# Editing a minibinder against RNA polymerase subunit sigma-24

Target, RNA polymerase subunit sigma-24 from Actinomycetes (possibly one domain of it): MPEDEDPIRVIYDASYRRLVGQLYALCGNRGDAEDAVQEAFVQAVYHRRRFLEMDRPEAWLRTVALNRIRKGWRRRALARRVLSQSSAAAPDDGFGLDPDHVALVAALGRLTPVLRETFVLHYVIDLPVATVASELNVAEGTVKARLSRGRVALADLLSDREGADHV

Starting minibinder, 65 residues: MSRPEKYKKKAEELYEKYGKDDPKLQEKAKKVRKIDYSGYPSFLEIYRVIYFYILLLILKKKKNQ

Modelled complex:
């Protein structure tokens, strides 16, 4: 048997890669996604007793990591407005080498945080509309409207990219 | 059925109607068709499905205007 059968380590080994992939969809940077997930596990260690009593520890970890990503979105949006409109859409962090993956993640990074969060929770993390509504503390109709607006915004962003590549 | 599989099916309907003559969409359709939905797809596979679906929504909008 492994000598480090710490229950938090067991959850880490079972969920780390899944959580990083989910958060990568939000922030478009593997390092930032890894940092957010690692910070969530630091919080789990700090709140150990409470964390180990949770019915759904992975959902809590995702919420903590998501909140850290939201913080980074606000800072990155401000920096982008100051520096230039040049895209951070071509990250070479090695996590998502597939051009389709890179393109979608880059386009998601151009959405407002509200649209991005709603879109990723539903389409990438695979939460039903009702669950997304509960997690965001909004009505289901609001989630559906945000998903519709998110698809339209992504379509516009991806049309610009595909237009440049298609003749 | 998983949500990525649901969106794959929606994308395939749009592909058959609007996208069959586009070589880039043909290549993406091949990648999406290779996904094994008997288990849960990887994140890379989920991204491929969602990206393909969004591109086809763009194409549908162009052809219906």
């Amino acid at each position: 048997m492994p000598e480090d059968e710490d229950p938090i380590r067991v959850i880490y080994d079972a969920s780390y890669r899944r959580l990083v992939g989910q958060l990568y969809a939000l922030c478009g940077n593997r390092g930032d996604a890894e940092d957010a997930v690692q910070e969530a596990f630091v919080q789990a260690v700090y709140h150990r007793r409470r964390f180990l009593e949770m019915d759904r520890p992975e959902a809590w970890l995702r919420t903590v990591a998501l909140n850290r990503i939201r913080k980074g979105w606000r800072r990155r949006a401000l920096a982008r407005r100051v520096l230039s409109q040049s895209s951070a859409a071509a990250p070479d962090d090695g996590f998502g080498l597939d051009p389709d993956h890179v393109a979608l993640v880059a386009a998601l990074g151009r959405l407002t945080p509200v649209l991005r969060e709603t879109f990723v929770l539903h389409y990438v993390i695979d939460l039903p509309v009702a669950t997304v509504a509960s997690e965001l503390n909004v009505a289901e109709g609001t989630v559906k409207a945000r998903l519709s607006r998110g698809r339209v915004a992504l379509a516009d962003l991806l049309s610009d990219r595909e237009g440049a590549d298609h003749v | 059925m998983s949500r990525p599989e649901k969106y794959k099916k929606k994308a395939e309907e749009l592909y058959e109607k609007y996208g069959k003559d586009d070589p880039k969409l043909q290549e993406k359709a091949k990648k999406v068709r290779k996904i094994d939905y008997s288990g849960y797809p990887s994140f890379l596979e989920i991204y491929r499905v969602i990206y393909f679906y969004i591109l086809l929504l763009i194409l549908k909008k162009k052809k219906n205007q």

The site was largely helical. It mixed nonpolar and aromatic target residues, such as F95, L104, Y123 and L158, with charged ones, such as R18, D98, D100 and D126. All structures and binding changes described here were computational predictions, not experimental observations.

Every edit was made in the binder. Each variant was built on, and compared with, the best design so far, called the reference.

## Helix contacts and the loop

The first variant carried R3T/Y7L in helix 1. The starting design had no reliable placement on the target, so neither old residue had assignable contacts. With R3T/Y7L, predicted binding improved greatly, and the variant became the reference. T3 lay against target H122, Y123 and D126 and made hydrogen bonds to D126, one through the backbone, while L7 rested on target Y123. A small hydrogen-bonding residue beside a nonpolar one plausibly suited this patch, though neither edit was tested alone.

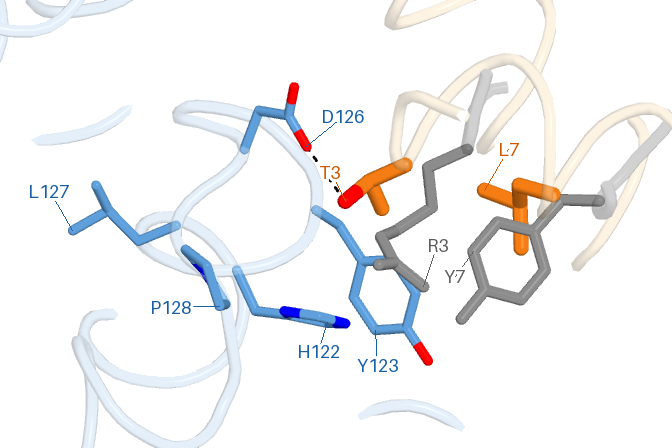
R3T/Y7L near target H122, Y123 and D126, with old side chains gray, new ones orange and target residues blue. In every panel, a dashed line is a polar contact in that particular model; a bond that most other predictions lack is treated as absent in the text.

R48Y replaced a helix 3 arginine that formed a salt bridge with target D98. Its predicted effect on binding was a large impairment. The binder no longer had a dependable pose, so the contacts could not show whether the lost charge or the added ring was responsible.

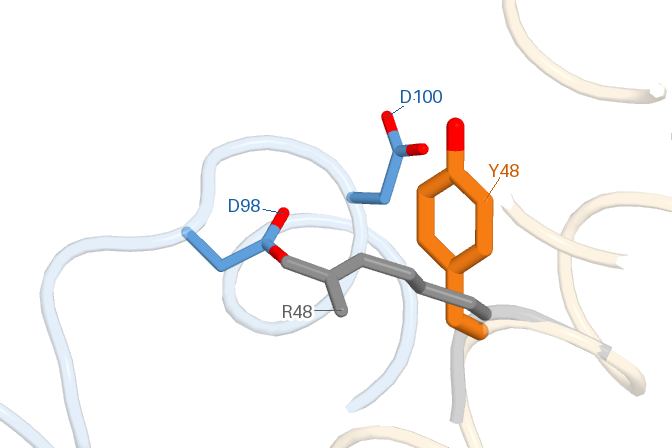
R48Y laid onto the earlier design's pose, near target D98 and D100.

L25M changed a helix 2 residue with no persistent target contact. When it was introduced into the reference, modelled binding was essentially unchanged, and the edit was not kept. Methionine made no lasting contact either, which probably explained the tolerance.

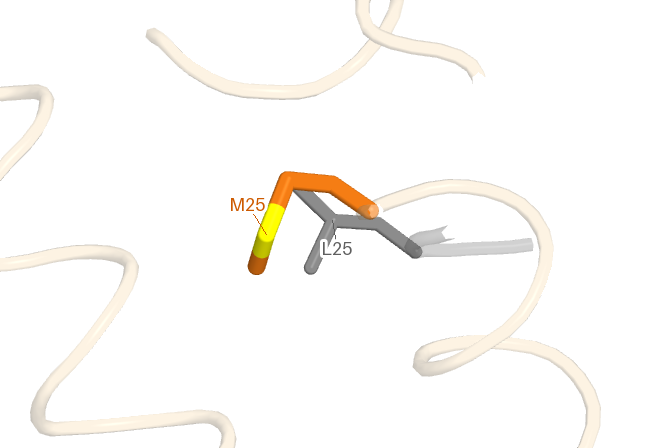
L25M, with no target residue close enough to be drawn.

L7F/Y40N altered the leucine on target Y123 and a loop tyrosine that touched target R18 and D126 and hydrogen-bonded to the backbone of target V124. With this pair, predicted binding weakened sharply. No reliable complex emerged, and the two edits' contributions could not be separated.

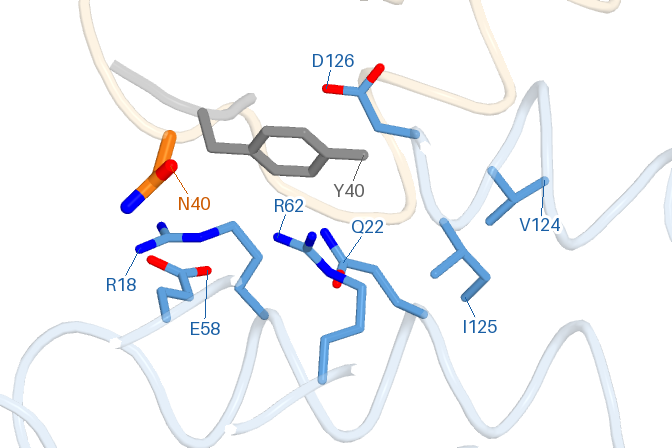
Y40N laid onto the earlier design's pose, near target R18, V124 and D126.

T3E/R48W replaced the threonine bonded to target D126 and the arginine paired with target D98. The computed result was a large impairment. E3 hydrogen-bonded to target H122 but brought its negative charge close to D126, while W48 touched and hydrogen-bonded to target D98. New contacts elsewhere, including a salt bridge from binder K31 to target D100, did not compensate. Repulsion at position 3, bulk at 48, or both may have been the cause.

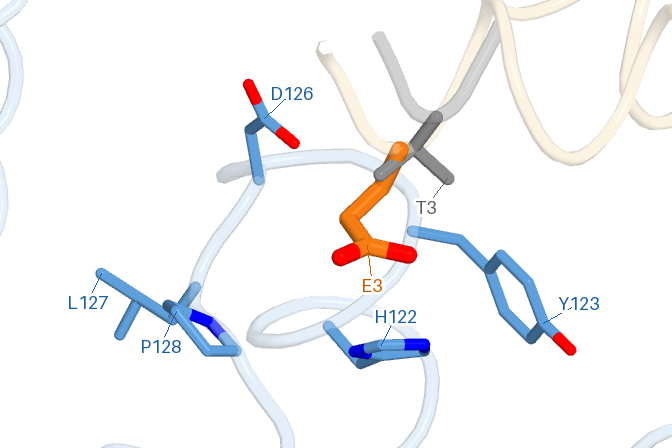
T3E beside target H122, Y123 and D126.

T3K/L14I/Y40D changed the same threonine, a helix 1 leucine without regular target contact, and the loop tyrosine lying on target R18 and D126. When these entered the reference, predicted binding was weakened. K3 formed a salt bridge with target D126 but lacked threonine's hydrogen bonds and its contact with target Y123. D40 paired with target R18 while sitting near the like-charged E58, and binder K61 lost its bridge to target D156. The new charge pairs apparently did not repay these losses.

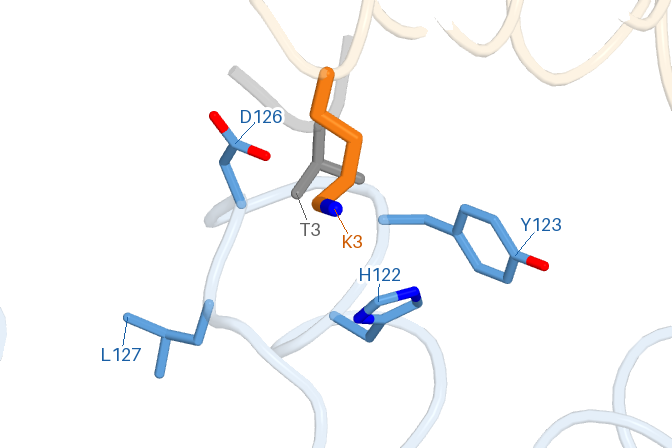
T3K beside target H122, Y123 and D126.

K10E/L25M/Y40D combined the same replacement of the loop tyrosine with edits at two positions that made no consistent target contact. With these three, predicted binding improved, and the variant became the reference. None of the new residues engaged the target steadily in this model, so the contacts did not explain the gain. The tyrosine at 40 was evidently dispensable in this combination.

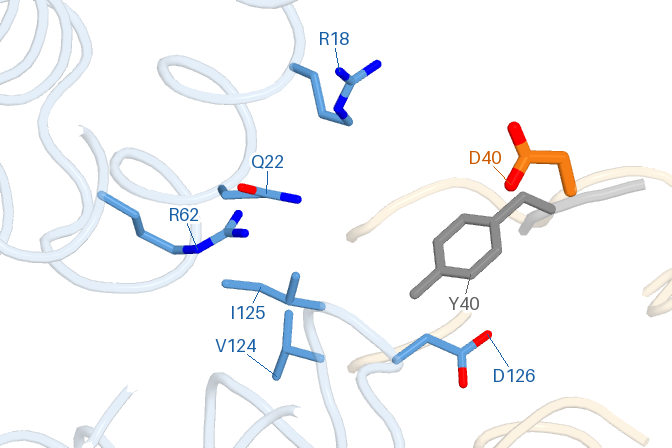
Y40D near target R18, V124 and D126.

## Along helix 3

F43R/I50L/K61L spanned helix 3, where F43 lay on target G21 and V124, I50 on target L104, F119 and Y123, and K61 paired with target D156. The prediction for binding was a severe impairment. L50 kept the same partners, but R43 lost target V124, and L61 gave up the salt bridge and only grazed target A155. Binder I46 picked up the V124 contact. A charge on a nonpolar patch and the missing bridge were both plausible causes.

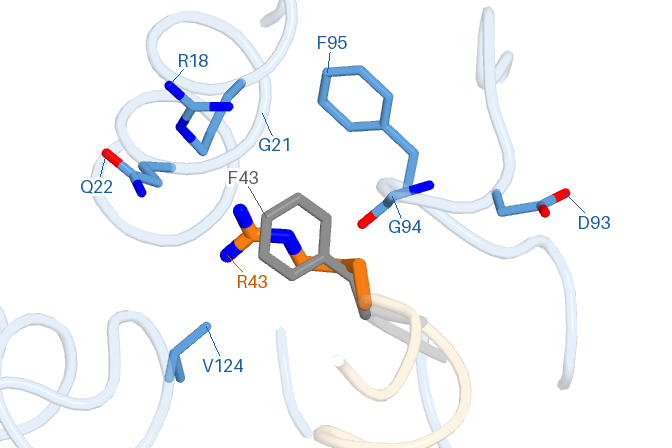
F43R near target G21, F95 and V124.

Y47L shortened a side chain that reached target F95, H101, L104, V105, L108 and V124. When it was introduced, modelled binding was improved, and this variant became the reference. L47 touched only target H101 and L104, but binder L44 now met target F95, and binder R48 gained a hydrogen bond to target H101. The smaller residue probably let its neighbors settle against the target, outweighing its own lost contacts.

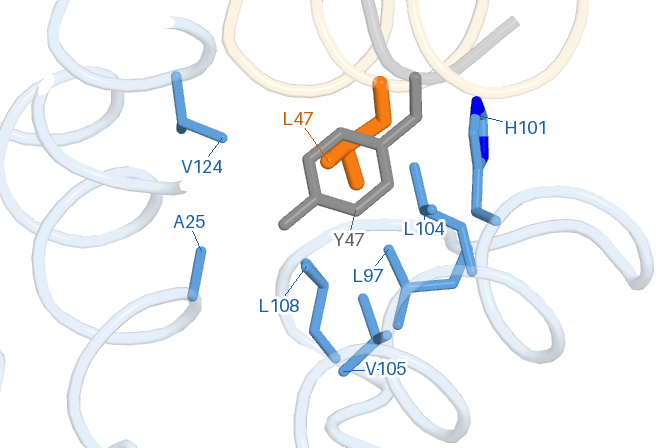
Y47L among target H101, L104, V105 and L108.

L44F/R48D/L55I changed the leucine on target F95 and H101, the arginine bonded to target D98 and H101, and a leucine with no regular partner. With these edits, predicted binding held steady, and the reference stayed. D48 kept the H101 hydrogen bond but sat near the like-charged target D98. F44 extended onto target G96 and L97, and binder K31 paired with D98, although binder F43 lost target F95. The gains may have offset the charge reversal, or the original bridge may have mattered little.

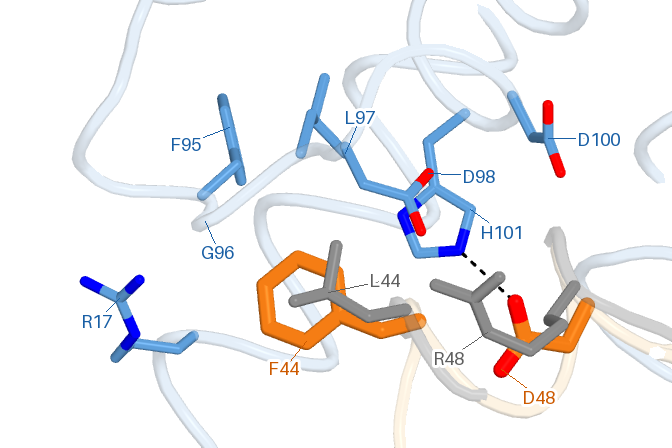
L44F/R48D near target F95, L97, D98 and H101.

R48Y was then made in the newer reference, where the arginine engaged both target D98 and H101. The modelled effect was an impairment. Y48 turned to target D100, touching it and forming a hydrogen bond, while binder F43 and L44 lost target F95 and binder P4 lost target D126. Since aspartate had been tolerated here alongside other edits, a ring that disturbed the helix's seating seemed a better explanation than lost charge alone.

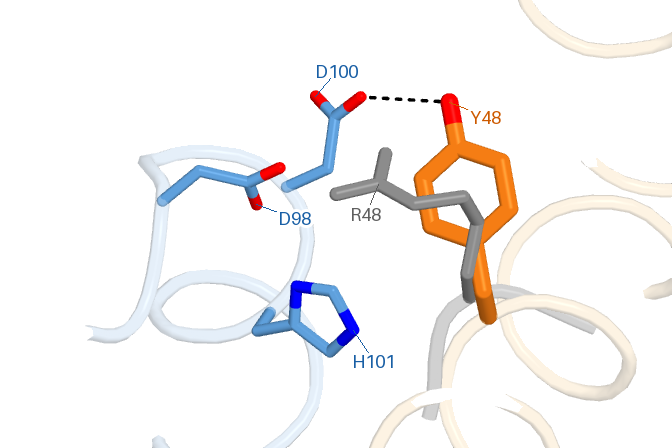
R48Y beside target D98, D100 and H101.

I50Y/Y51W/Y53D changed three closely spaced residues. I50 had contacted target L104, F119 and Y123, Y51 target D100, L104 and L158, and Y53 target R151. When the set was introduced, predicted binding was greatly weakened. The binder could not be placed with confidence. Crowding at position 50 was one possibility, but no edit was isolated.

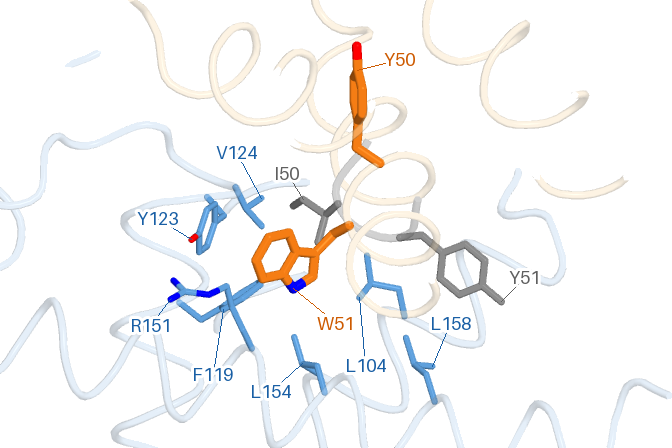
I50Y/Y51W laid onto the earlier design's pose, near target L104, F119, Y123 and L158.

I54V trimmed a residue lying against target R151, L154, A155 and L158. With I54V, computed binding stayed about level, and the edit was not carried forward. Valine lost R151 but kept the three nonpolar partners, which appeared to be enough.

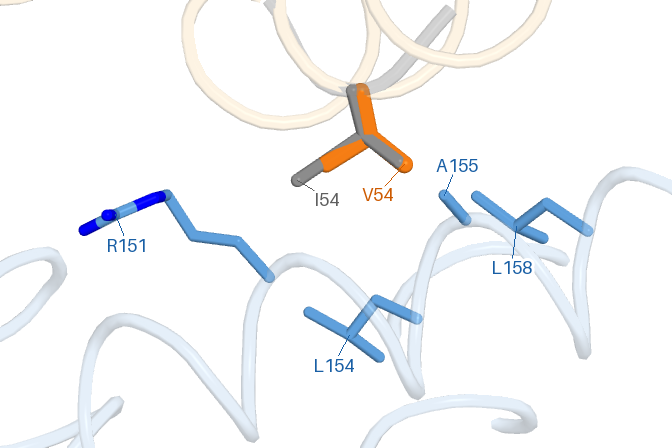
I54V against target R151, L154, A155 and L158.

## Around target D100, H101 and L104

L47Q/I58V replaced the leucine on target H101 and L104 and the isoleucine on target A155, L158 and S159. The expected effect on binding was a large impairment. Q47 kept both partners and hydrogen-bonded to H101, but binder R48 lost its own bond to that histidine. Binder F43 lost target F95, and V58 no longer reached target L158. Either a polar amide in nonpolar surroundings or the thinner packing at 58 could have been responsible.

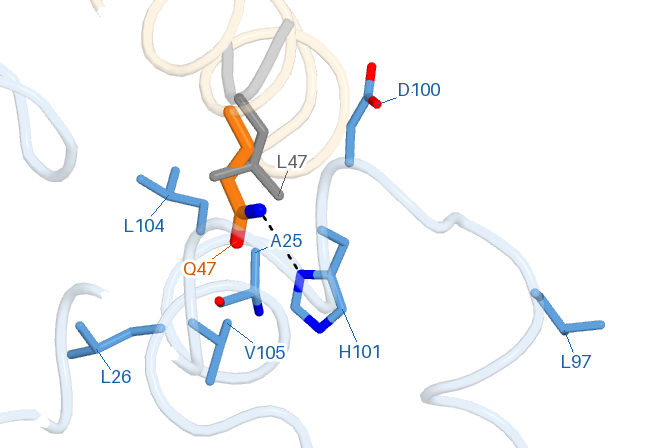
L47Q near target H101, L104 and V105.

K24Q/L47W changed a helix 2 lysine that only brushed target H166, along with the leucine on target H101 and L104. When both entered the reference, predicted binding was much weakened. Q24 had no lasting contact. W47 additionally reached target A25, V105 and L108, but binder F43 lost target A25 and V124, and binder P4 lost target D126. The large ring probably gained its contacts at the expense of others, although it was not tested alone.

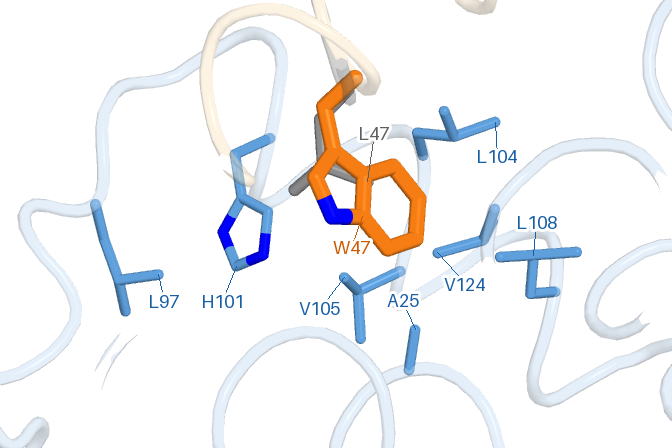
L47W among target A25, H101, L104, V105 and L108.

K28E/Y51W altered a helix 2 lysine paired with target D100 and the tyrosine on target D100, L104 and L158. With this pair, modelled binding held steady, and neither edit was kept. E28 put a like charge near D100, and W51 added target A103, while binder L44 lost target F95 and binder I54 lost target R151. The effects may have been small or may have cancelled.

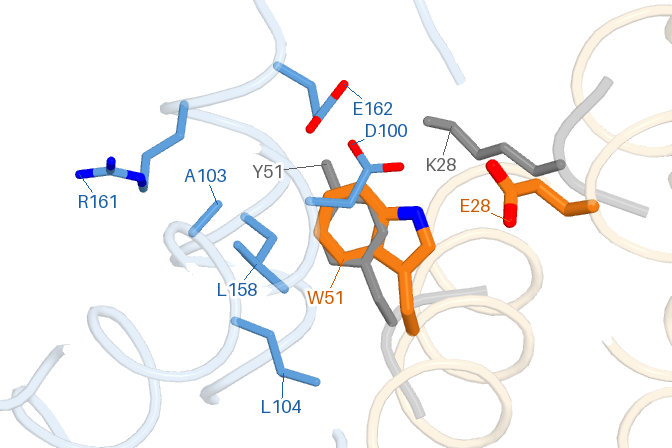
K28E/Y51W near target D100, A103, L104 and L158.

Y51N removed the ring that covered target D100, L104 and L158. The prediction was a wash, and the reference was retained. N51 only skimmed those residues, and binder R48 lost its bonds to target D98 and H101. This suggested that neither the ring nor those polar bonds were essential.

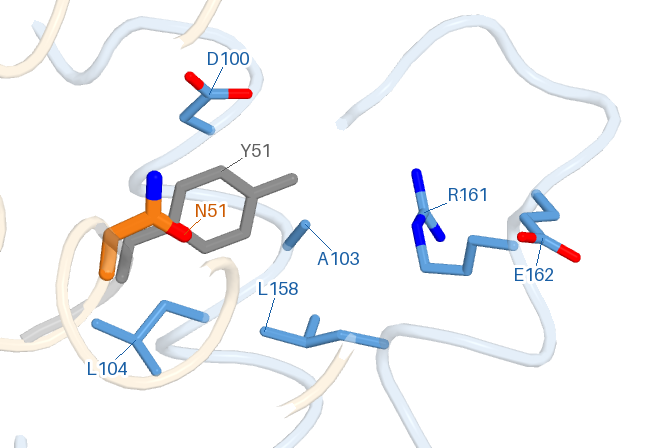
Y51N near target D100, L104 and L158.

E5Q/P41L/L47Y changed a helix 1 glutamate without a regular partner, a loop proline in light contact with target R18, and the leucine on target H101 and L104. When these were introduced, predicted binding was weakened. Q5 and L41 made no persistent contact. Y47 added target A25, V105 and V124, but binder L44 and R48 lost their hydrogen bonds to target H101. Despite the accompanying edits, this fitted the earlier indication that leucine suited the position better.

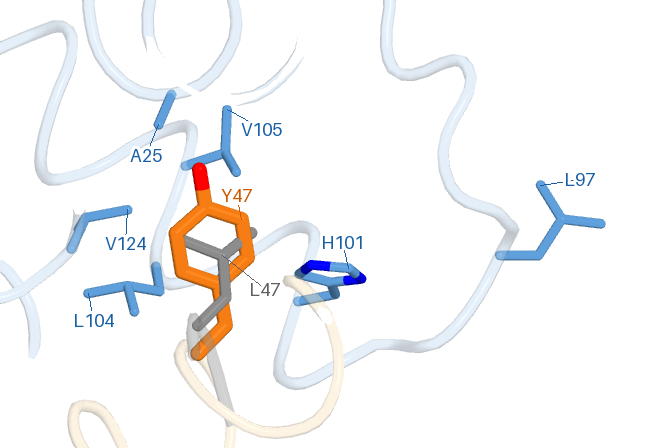
L47Y among target A25, H101, L104, V105 and V124.

## The whole interface

The best design was the reference established by Y47L. It carried R3T/Y7L/K10E/L25M/Y40D/Y47L, had a confidently modelled interface, and was predicted to bind far better than the start.

Final sequence: MSTPEKLKKEAEELYEKYGKDDPKMQEKAKKVRKIDYSGDPSFLEILRVIYFYILLLILKKKKNQ

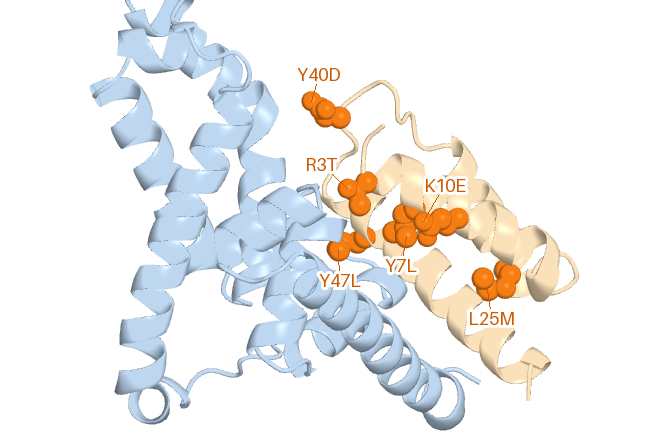
The final complex, with the target pale blue, the binder pale orange and side chains that differ from the start as orange spheres.

Helix 3 supplied most of the interface, running from binder F43 on target G21, A25, F95 and V124 to binder K61 on target D156. In this model, the binder's loop residue D40 paired with target R18 despite lying near target E58.

The predictions favored a small hydrogen-bonding threonine at binder position 3 for target D126, with leucine at 7 for target Y123. On helix 3 they favored a nonpolar face: phenylalanine at 43, a compact leucine at 47 for target H101 and L104, and aliphatic residues at 50, 54 and 58 for the surface from target F119 to L158. Of these preferences, only leucine at 47 was isolated as an improvement. Position 51 accepted larger and smaller residues, and 54 accepted valine.

The predictions disfavored aromatic rings at 47 and 48. Less certainly, because the evidence came from combined edits, they also disfavored charges at 3 or 43 and glutamine at 47. Extra contacts from one side chain tended not to help when its neighbors lost theirs.